Student: A glutamate on one helix of the target, a treble clef zinc finger domain-containing protein from an uncultured Eubacteriales bacterium, sits cradled by an antibody's CDR-H2 backbone.

The target is: MKISFYQHCVSTGREWLLEQWDTVKNGENTPHNVGKTSSRLIWWKCEVCGYSWQTMAVSRSKGTGCPECNRRRLMEKQQSRAKARERPRRQAAKPVPEQVHDN

The starting Fv, numbered sequentially along each chain, is: VH: EVKLVESGGGLVQPGGSLKLSCATSGFTISSATMYWVRQNSEKRLEWVAFITGRGGYIFYADIVKGRFTISRDNAKNTLYLQMSRLKSEDTAMYYCTRFENHRDYYYELGSIEYDWGQGTLVTVSA VL: DIQMTQTTSSLSASLGDRVTISCRASQDIDNYLNWYQQKPDGTVKLLIFYASRLASGVPSRFSGSGSGTDYSLTISNLEQEDIATYFCQQQYIPPLTFGGGTKLEIL

In silico complex, binder last:
């Protein structure tokens, strides 16, 4: 029996991933009917920075996070270490709508 | 320092209602999944419900589904449990809890954030 | 629902001892098992998650082991502060059920 992405999130204490699932863009694909190891491309929206992106459910299950949050964190590390006059210029993602789901 | 403080417990008759509150501080509640867990007089622990940080996902144990409602007010840093049609079996100490895997990129399993409150007592007696 | 069984309800030991507390699941839970410590004053602390991983701030004298349906918590070099009741919990399939607890007393 395959473990759904929903069950994986609950089992690992990562229910916050469920709130990144873009219900509108994903249509018939839900956390309940997509497996944790699925290579199916899923739309995500970061609740912290608003970035929208597509990646496989299995990548999120393995721990891949928001690319924009990661990019910002790496930029902050570079600025902290160097205090260099030249700063990387990266653009933020656009926000998308969200929905509520119950058991 | 993280604090979870439950309130709203008390004595209530069967069929009655009660609303529990959990005041939180020391962490960003809007990103945290919150739980209610109860412990009866026999010291058995029962998981009751969870609600995700923005309220997008809610799950109830079958024994309380339809009678209890979990909710949150992130602006007030407060988690709630509205209990209705209370039964003697609902008599317990009610705890609000947090259990969350840290959201670092590439997630470390050793980054679990967890907290339990001190509890509020609910007694359902005729 | 998955039943979690702790057959030993209470246990007595001496300071410095090594004790092992057992927990059995009614079905395979794929190591999604947590251990909690409840002190006599009622405070609860996560010790172990995912069967064997130590929670932050927990002394290394605590360890978890097991797989499938059979799991154990081991406490080495018992200290006075380890007087508590220990609960296992499965986190594999909701509802996230708990064992009945094992009360540890130190002589």
């Amino acid at each position: 029996m395959k473990i759904s992405f929903y069950q994986h999130c609950v089992s690992t204490g990562r229910e916050w991933l469920l709130e990144q699932w873009d219900t509108v863009k994903n249509g018939e694909n839900t956390p309940h009917n997509v497996g944790k190891t699925s290579s199916r491309l899923i739309w995500w929206k970061c609740e912290v920075c608003g970035y929208s992106w597509q990646t496989m459910a299995v990548s999120r299950s393995k721990g891949t996070g928001c690319p924009e949050c990661n990019r910002r964190r790496l930029m902050e590390k570079q600025q902290s270490r160097a205090k260099a006059r030249e700063r990387p210029r990266r653009q933020a993602a656009k926000p998308v709508p969200e929905q509520v789901h119950d058991n | 320092e993280v604090k979870l403080v439950e309130s709203g417990g008390g004595l209530v008759q069967p069929g009655g209602s009660l609303k529990l509150s959990c005041a939180t501080s020391g962490f960003t509640i809007s990103s945290a999944t919150m739980y209610w867990v109860r412990q009866n007089s026999e010291k058995r622990l029962e998981w009751v419900a969870f609600i995700t940080g923005r309220g997008g996902y809610i799950f109830y144990a079958d024994i309380v589904k339809g009678r209890f409602t979990i909710s949150r007010d992130n602006a007030k840093n407060t988690l709630y449990l509205q209990m209705s049609r209370l039964k003697s079996e609902d008599t317990a100490m009610y705890y609000c809890t947090r259990f969350e895997n840290h959201r670092d990129y590439y997630y470390e399993l050793g980054s679990i954030e967890y907290d339990w409150g001190q509890g509020t007592l609910v007694t359902v007696s005729a | 629902d998955i039943q979690m069984t702790q057959t030993t309800s209470s246990l007595s030991a001496s300071l410095g001892d090594r004790v092992t507390i057992s927990c059995r699941a009614s079905q395979d839970i794929d190591n999604y098992l947590n251990w909690y410590q409840q002190k006599p004053d009622g405070t609860v602390k996560l010790l172990i998650f995912y069967a064997s991983r130590l929670a932050s701030g927990v002394p290394s004298r605590f360890s978890g082991s097991g797989s499938g349906t059979d799991y154990s918590l081991t406490i080495s070099n018992l200290e006075q502060e380890d007087i508590a009741t220990y609960f296992c919990q499965q986190q594999y399939i909701p509802p996230l059920t708990f064992g009945g607890g094992t009360k540890l007393e130190i002589l």

Tutor: That glutamate is target E19. The structures and binding effects here may be plausible, but all are computed, not measured.

Student: What comes of heavy-chain T33→S + light-chain I93→F? T33 packs against target E15, while I93 grazes Q7.

Tutor: The candidate ranks lower than the start. F93 reaches target M1, I3 and Q7, but S33 holds nothing steadily. The pose shifts and heavy-chain T52 trades E19 for E15. Either substitution could be responsible.

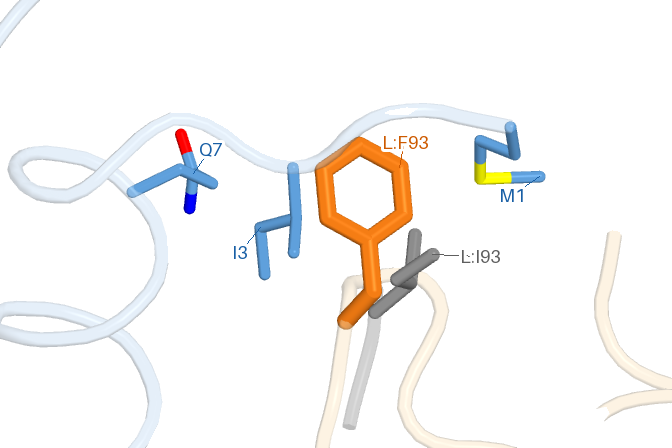
Light-chain I93→F beside target M1, I3 and Q7, with the old side chain gray, the new orange and the target blue. The close-ups each come from a single predicted structure, whose polar contacts are dashed; a bond that most other predictions lack is treated as absent in the text.

Student: And heavy-chain Y57→F + Y107→Q? Y57 rests on target Y6 and L18; Y107 brushes G63 and T64.

Tutor: Predicted affinity is far lower. No reliable pose emerges, so the contacts cannot explain why.

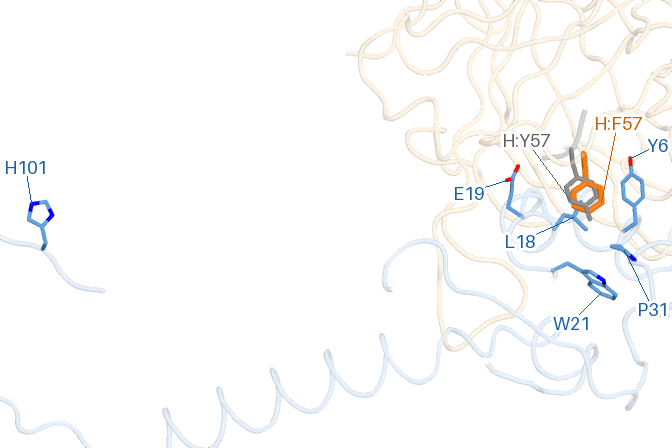
Heavy-chain Y57→F near target Y6, L18 and E19.

Student: Heavy-chain R54 and G55 both bond to target E19 through their backbones, and R54 also holds E47. What about R54→K + G55→R?

Tutor: It underperforms in silico. R55 forms a salt bridge with E19, but both backbone bonds and the E47 contact go as the pose moves. A charge pair seems a poor replacement for the cradle.

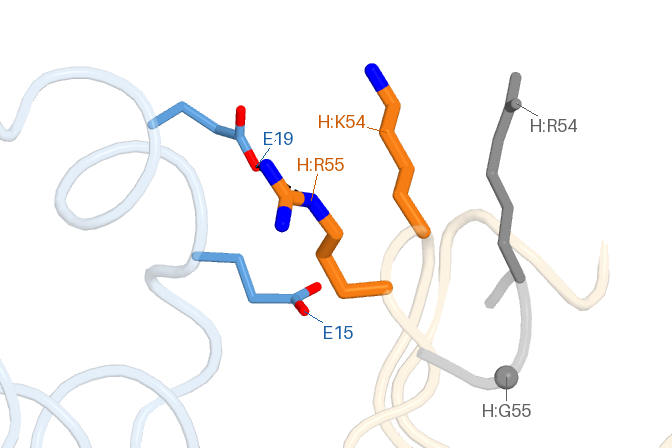
Heavy-chain R54→K + G55→R with target E15 and E19.

Student: Heavy-chain Y105, in CDR-H3, skims target G65, C66, N70 and R73. How does Y105→E fare?

Tutor: It ranks lower. E105 only grazes G63, without pairing with R73, and light-chain Y32 loses target T12. A ring may suit this surface better.

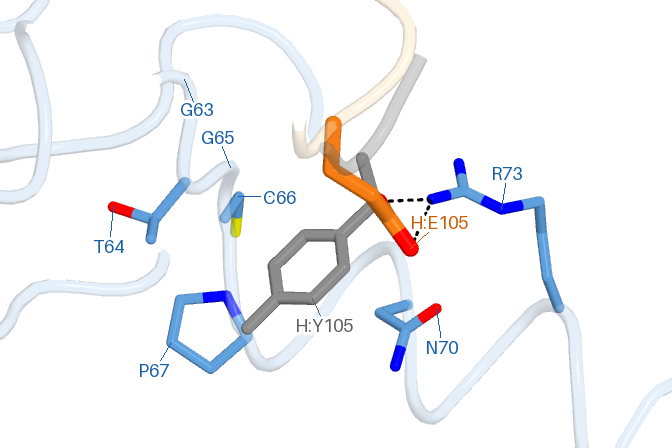
Heavy-chain Y105→E near target G63, G65, N70 and R73.

Student: What of heavy-chain G56→Y + Y57→M? G56's backbone bonds to target E19, and Y57 lies against Y6 and L18.

Tutor: Predicted affinity is lower, with no dependable pose. Crowding the turn or losing Y57's ring could each be the cause.

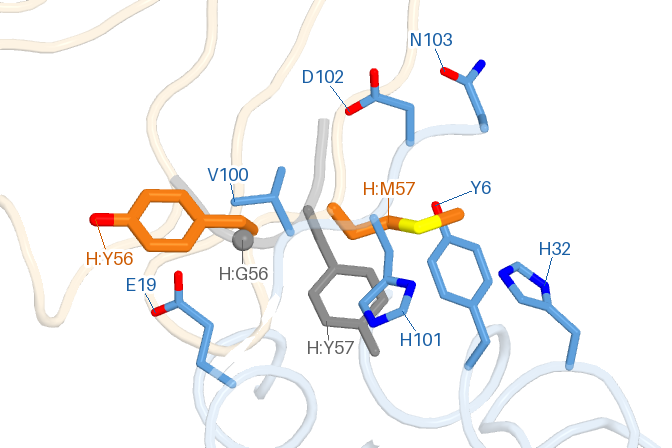
Heavy-chain G56→Y + Y57→M near target Y6 and E19.

Student: And heavy-chain F59→V, where the ring hardly meets target Y6?

Tutor: This outperforms the start in silico and becomes the working design. V59 is just as marginal against Y6. The pose shifts, but no new contact explains the gain.

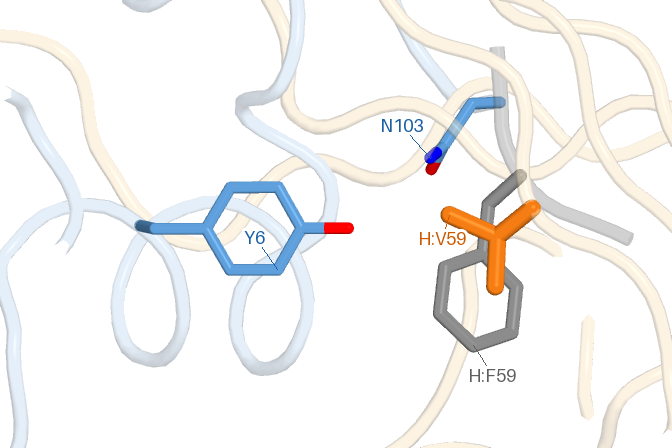
Heavy-chain F59→V with target Y6 and N103.

Student: Light-chain Y92, in CDR-L3, bonds through its backbone to target Q7 and S11. What does Y92→D do?

Tutor: It ranks far lower and yields no trustworthy pose. A carboxylate may be costly to bury beside this helix.

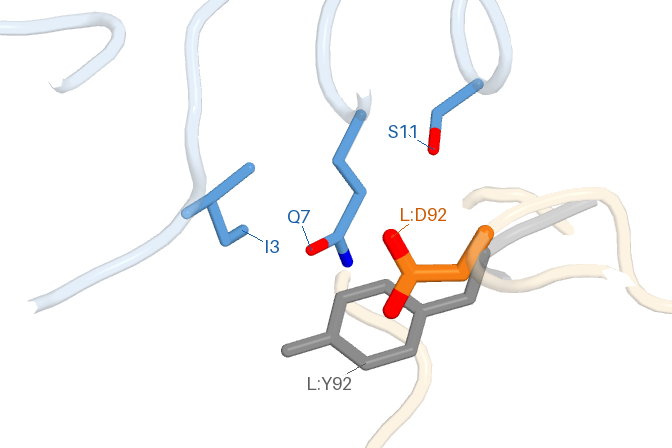
Light-chain Y92→D near target I3, Q7 and S11.

Student: What about heavy-chain Y35→R + R103→S? Y35 hydrogen-bonds to target E15; R103 packs on W16 and salt-bridges E47.

Tutor: Predicted affinity is higher, so both join the working design. Neither new residue makes much contact, but heavy-chain Y105 settles against target R73 and light-chain Q91 gains a bond to S11's backbone. Those indirect gains may matter, though neither substitution can be credited alone.

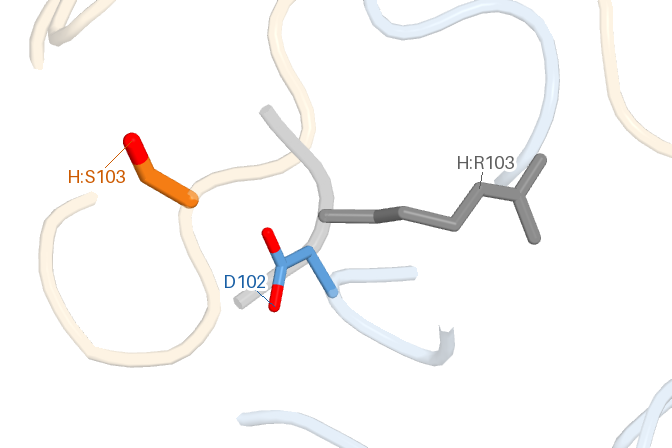
Heavy-chain R103→S with target D102.

Student: And heavy-chain G55→L by itself, in the cradle around target E19?

Tutor: It underperforms badly in silico, with no convincing pose. Together with the arginine candidate, this suggests the turn needs glycine's small size or backbone freedom.

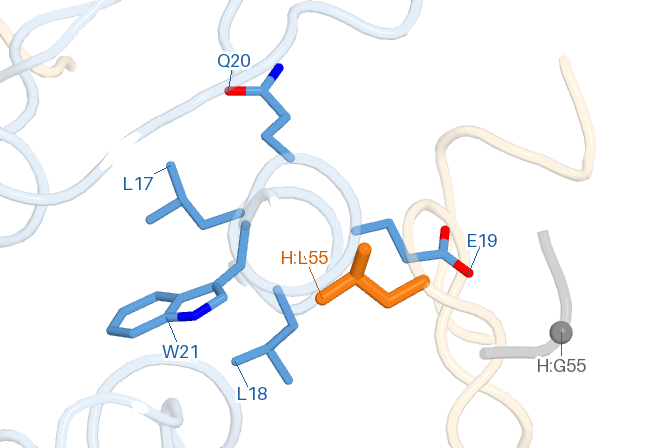
Heavy-chain G55→L near target L18, E19 and Q20.

Student: Heavy-chain Y105 now lies against target N70 and R73, hydrogen-bonding to the latter. What about Y105→F?

Tutor: It ranks about level, so tyrosine stays. F105 gives up R73 and packs on G65 and N70. Given the glutamate result, the ring appears more useful than the hydroxyl.

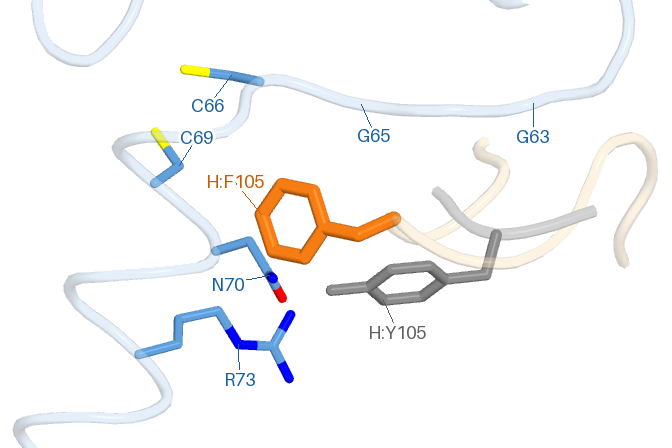
Heavy-chain Y105→F with target G65, N70 and R73.

Student: How about heavy-chain N101→G? N101 packs on target G13 and R14, with backbone bonds to G13 and W16.

Tutor: The candidate ranks higher and becomes the working design. G101 keeps only the G13 bond. The pose shifts, CDR-H3 releases target R73, and heavy-chain E108 gains hydrogen bonds to H8 and R14. Glycine probably lets the loop reseat.

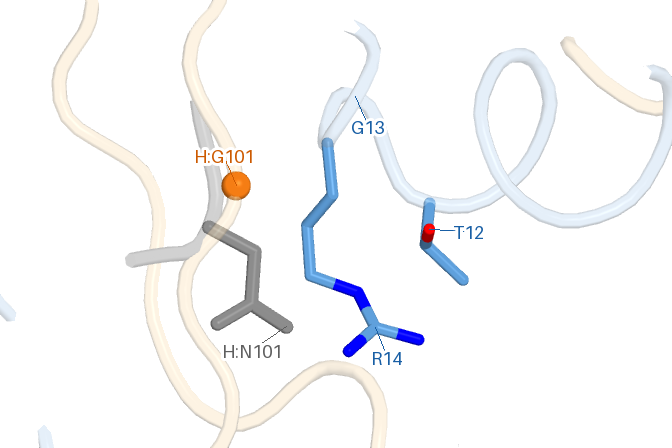
Heavy-chain N101→G beside target T12, G13 and R14.

Student: Light-chain Y92 now leans on target I3 as well as bonding to Q7 and S11. What of Y92→T?

Tutor: Predicted affinity is essentially unchanged, and Y92 remains. T92 loses I3 but keeps both backbone bonds and adds a side-chain bond to Q7, so the ring looks replaceable.

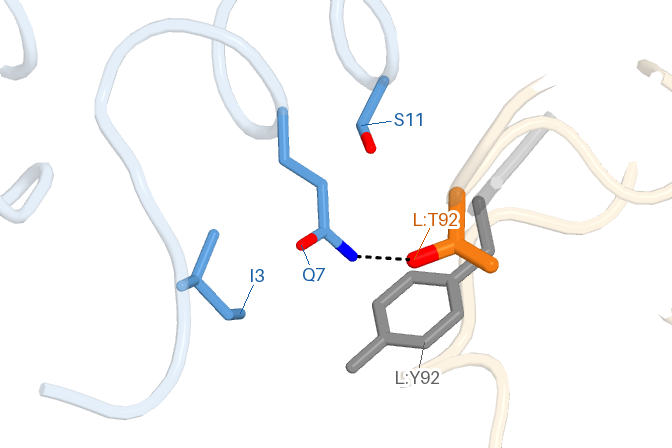
Light-chain Y92→T with target I3, Q7 and S11.

Student: And heavy-chain I112→F, where isoleucine has no lasting target contact?

Tutor: It underperforms in silico. F112 merely brushes target T12 and G13, while light-chain Y92 loses I3. The added bulk may disturb neighboring loops.

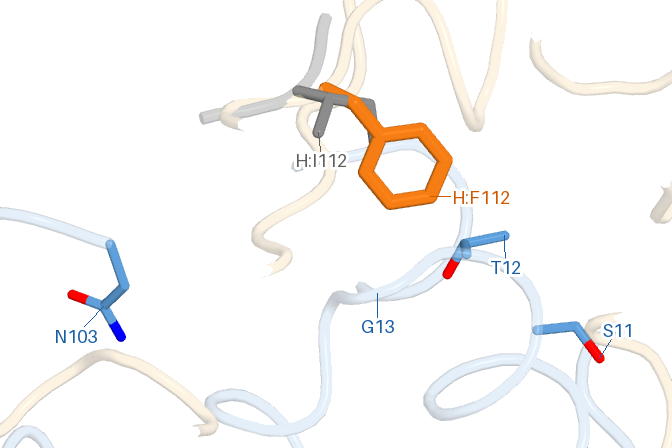
Heavy-chain I112→F near target S11, T12 and G13.

Student: What about light-chain R53→S + Q91→T? R53 has no steady contact; Q91 packs on target S11 and bonds to the V10 and S11 backbones.

Tutor: Predicted affinity is much lower. S53 stays uninvolved, and T91 keeps S11 but misses V10. In the shifted pose, heavy-chain E108 loses its H8 bond and S61 packing, despite heavy-chain R35 gaining a salt bridge to E15. Glutamine's reach may matter, though the pair isn't separated.

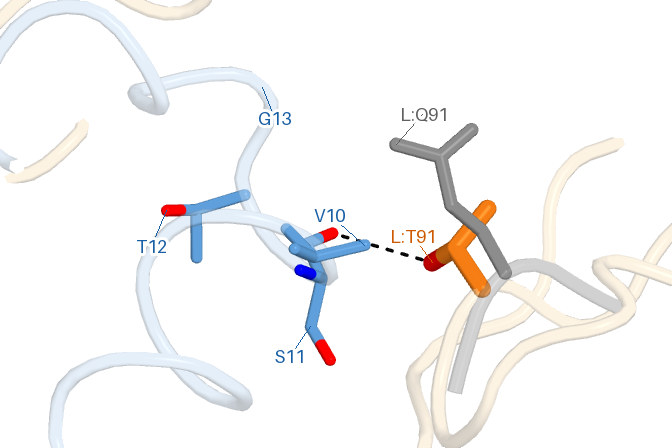
Light-chain Q91→T with target V10, S11 and T12.

Student: And light-chain Y92→E, at the position touching target I3, Q7 and S11?

Tutor: It ranks lower. The pose moves and only the S11 backbone bond survives. Since aspartate also loses ground while threonine holds level, negative charge is the likely problem.

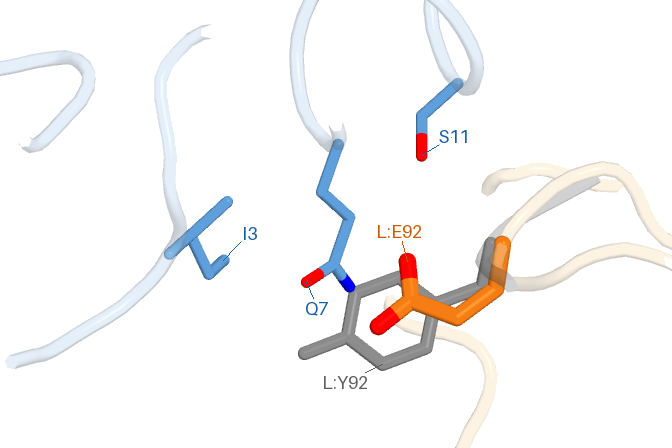
Light-chain Y92→E beside target I3, Q7 and S11.

Student: What does light-chain S56→G do? That CDR-L2 serine has no stable hold on the target.

Tutor: It performs about the same in silico and is not kept. Glycine makes no steady contact either, as fits a position outside the interface.

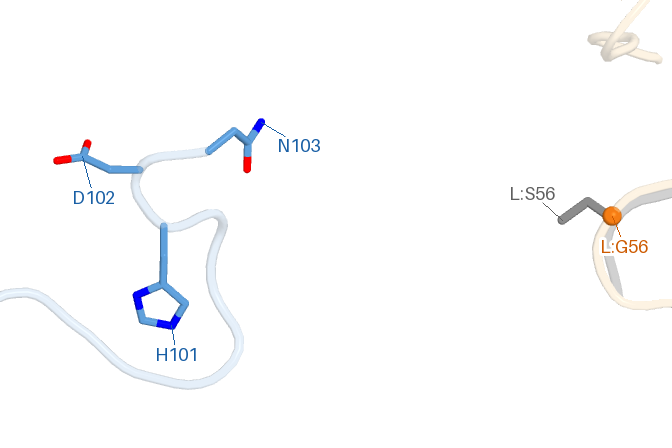
Light-chain S56→G with target H101, D102 and N103.

Student: And heavy-chain S31→T + G56→E? S31 grazes target W16, and G56's backbone bonds to E19.

Tutor: Predicted affinity is lower. T31 packs on target E47, and E56 keeps the backbone bond but brings its negative charge close to E19. The pose shifts and heavy-chain E108 loses its H8 and R14 bonds. Repulsion is plausible, although T31 may contribute.

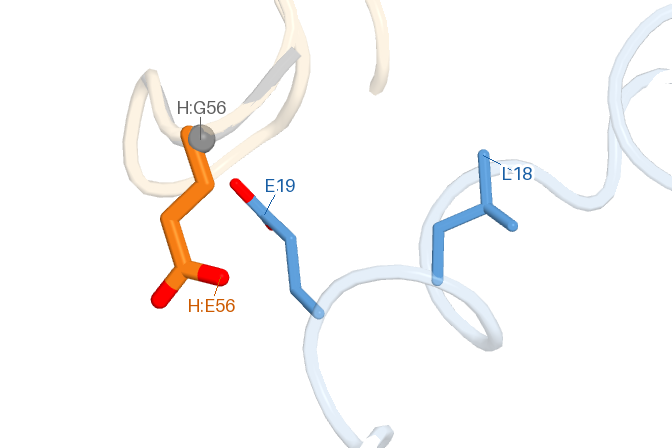
Heavy-chain G56→E near target L18 and E19.

Student: Which design comes out best overall?

Tutor: The one carrying heavy-chain Y35→R + F59→V + N101→G + R103→S. It ranks far higher than the start, with a confidently modelled interface.

Its sequence is: VH: EVKLVESGGGLVQPGGSLKLSCATSGFTISSATMRWVRQNSEKRLEWVAFITGRGGYIVYADIVKGRFTISRDNAKNTLYLQMSRLKSEDTAMYYCTRFEGHSDYYYELGSIEYDWGQGTLVTVSA VL: DIQMTQTTSSLSASLGDRVTISCRASQDIDNYLNWYQQKPDGTVKLLIFYASRLASGVPSRFSGSGSGTDYSLTISNLEQEDIATYFCQQQYIPPLTFGGGTKLEIL

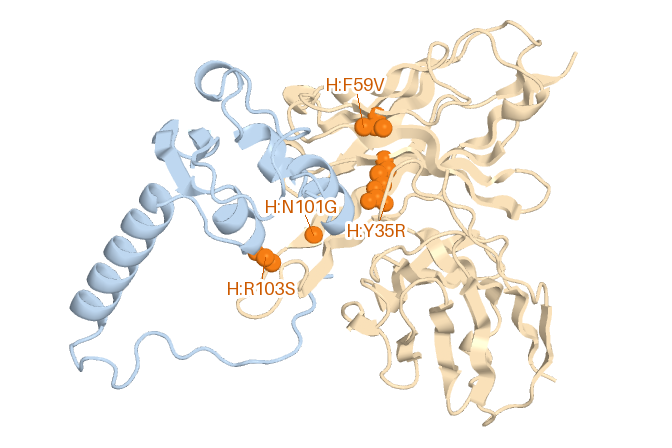
The whole final complex, with the target pale blue, the binder pale orange and side chains that differ from the start as orange spheres.

Student: So what does this target want from a binder?

Tutor: The predictions favor cradling target E19 with heavy-chain T52's hydroxyl and the backbone from G53 to G56, keeping glycine at 55 and probably 56. Nearby, heavy-chain T33 bonds to E15 and Y57's ring covers Y6 and L18.

Target V10 takes hydrophobic packing from heavy-chain F50 and light-chain P94. The helix around S11 takes hydrogen bonds from light-chain Q91 and the backbone of a neutral residue at 92, with light-chain Y32 packed alongside.

In CDR-H3, the predictions favor glycine at 101 against target G13, with heavy-chain E108 reaching H8 and R14 and pairing with K36. They disfavor bulk or charge in the CDR-H2 turn, acids at light-chain 92 or heavy-chain 105, and a ring at heavy-chain 112.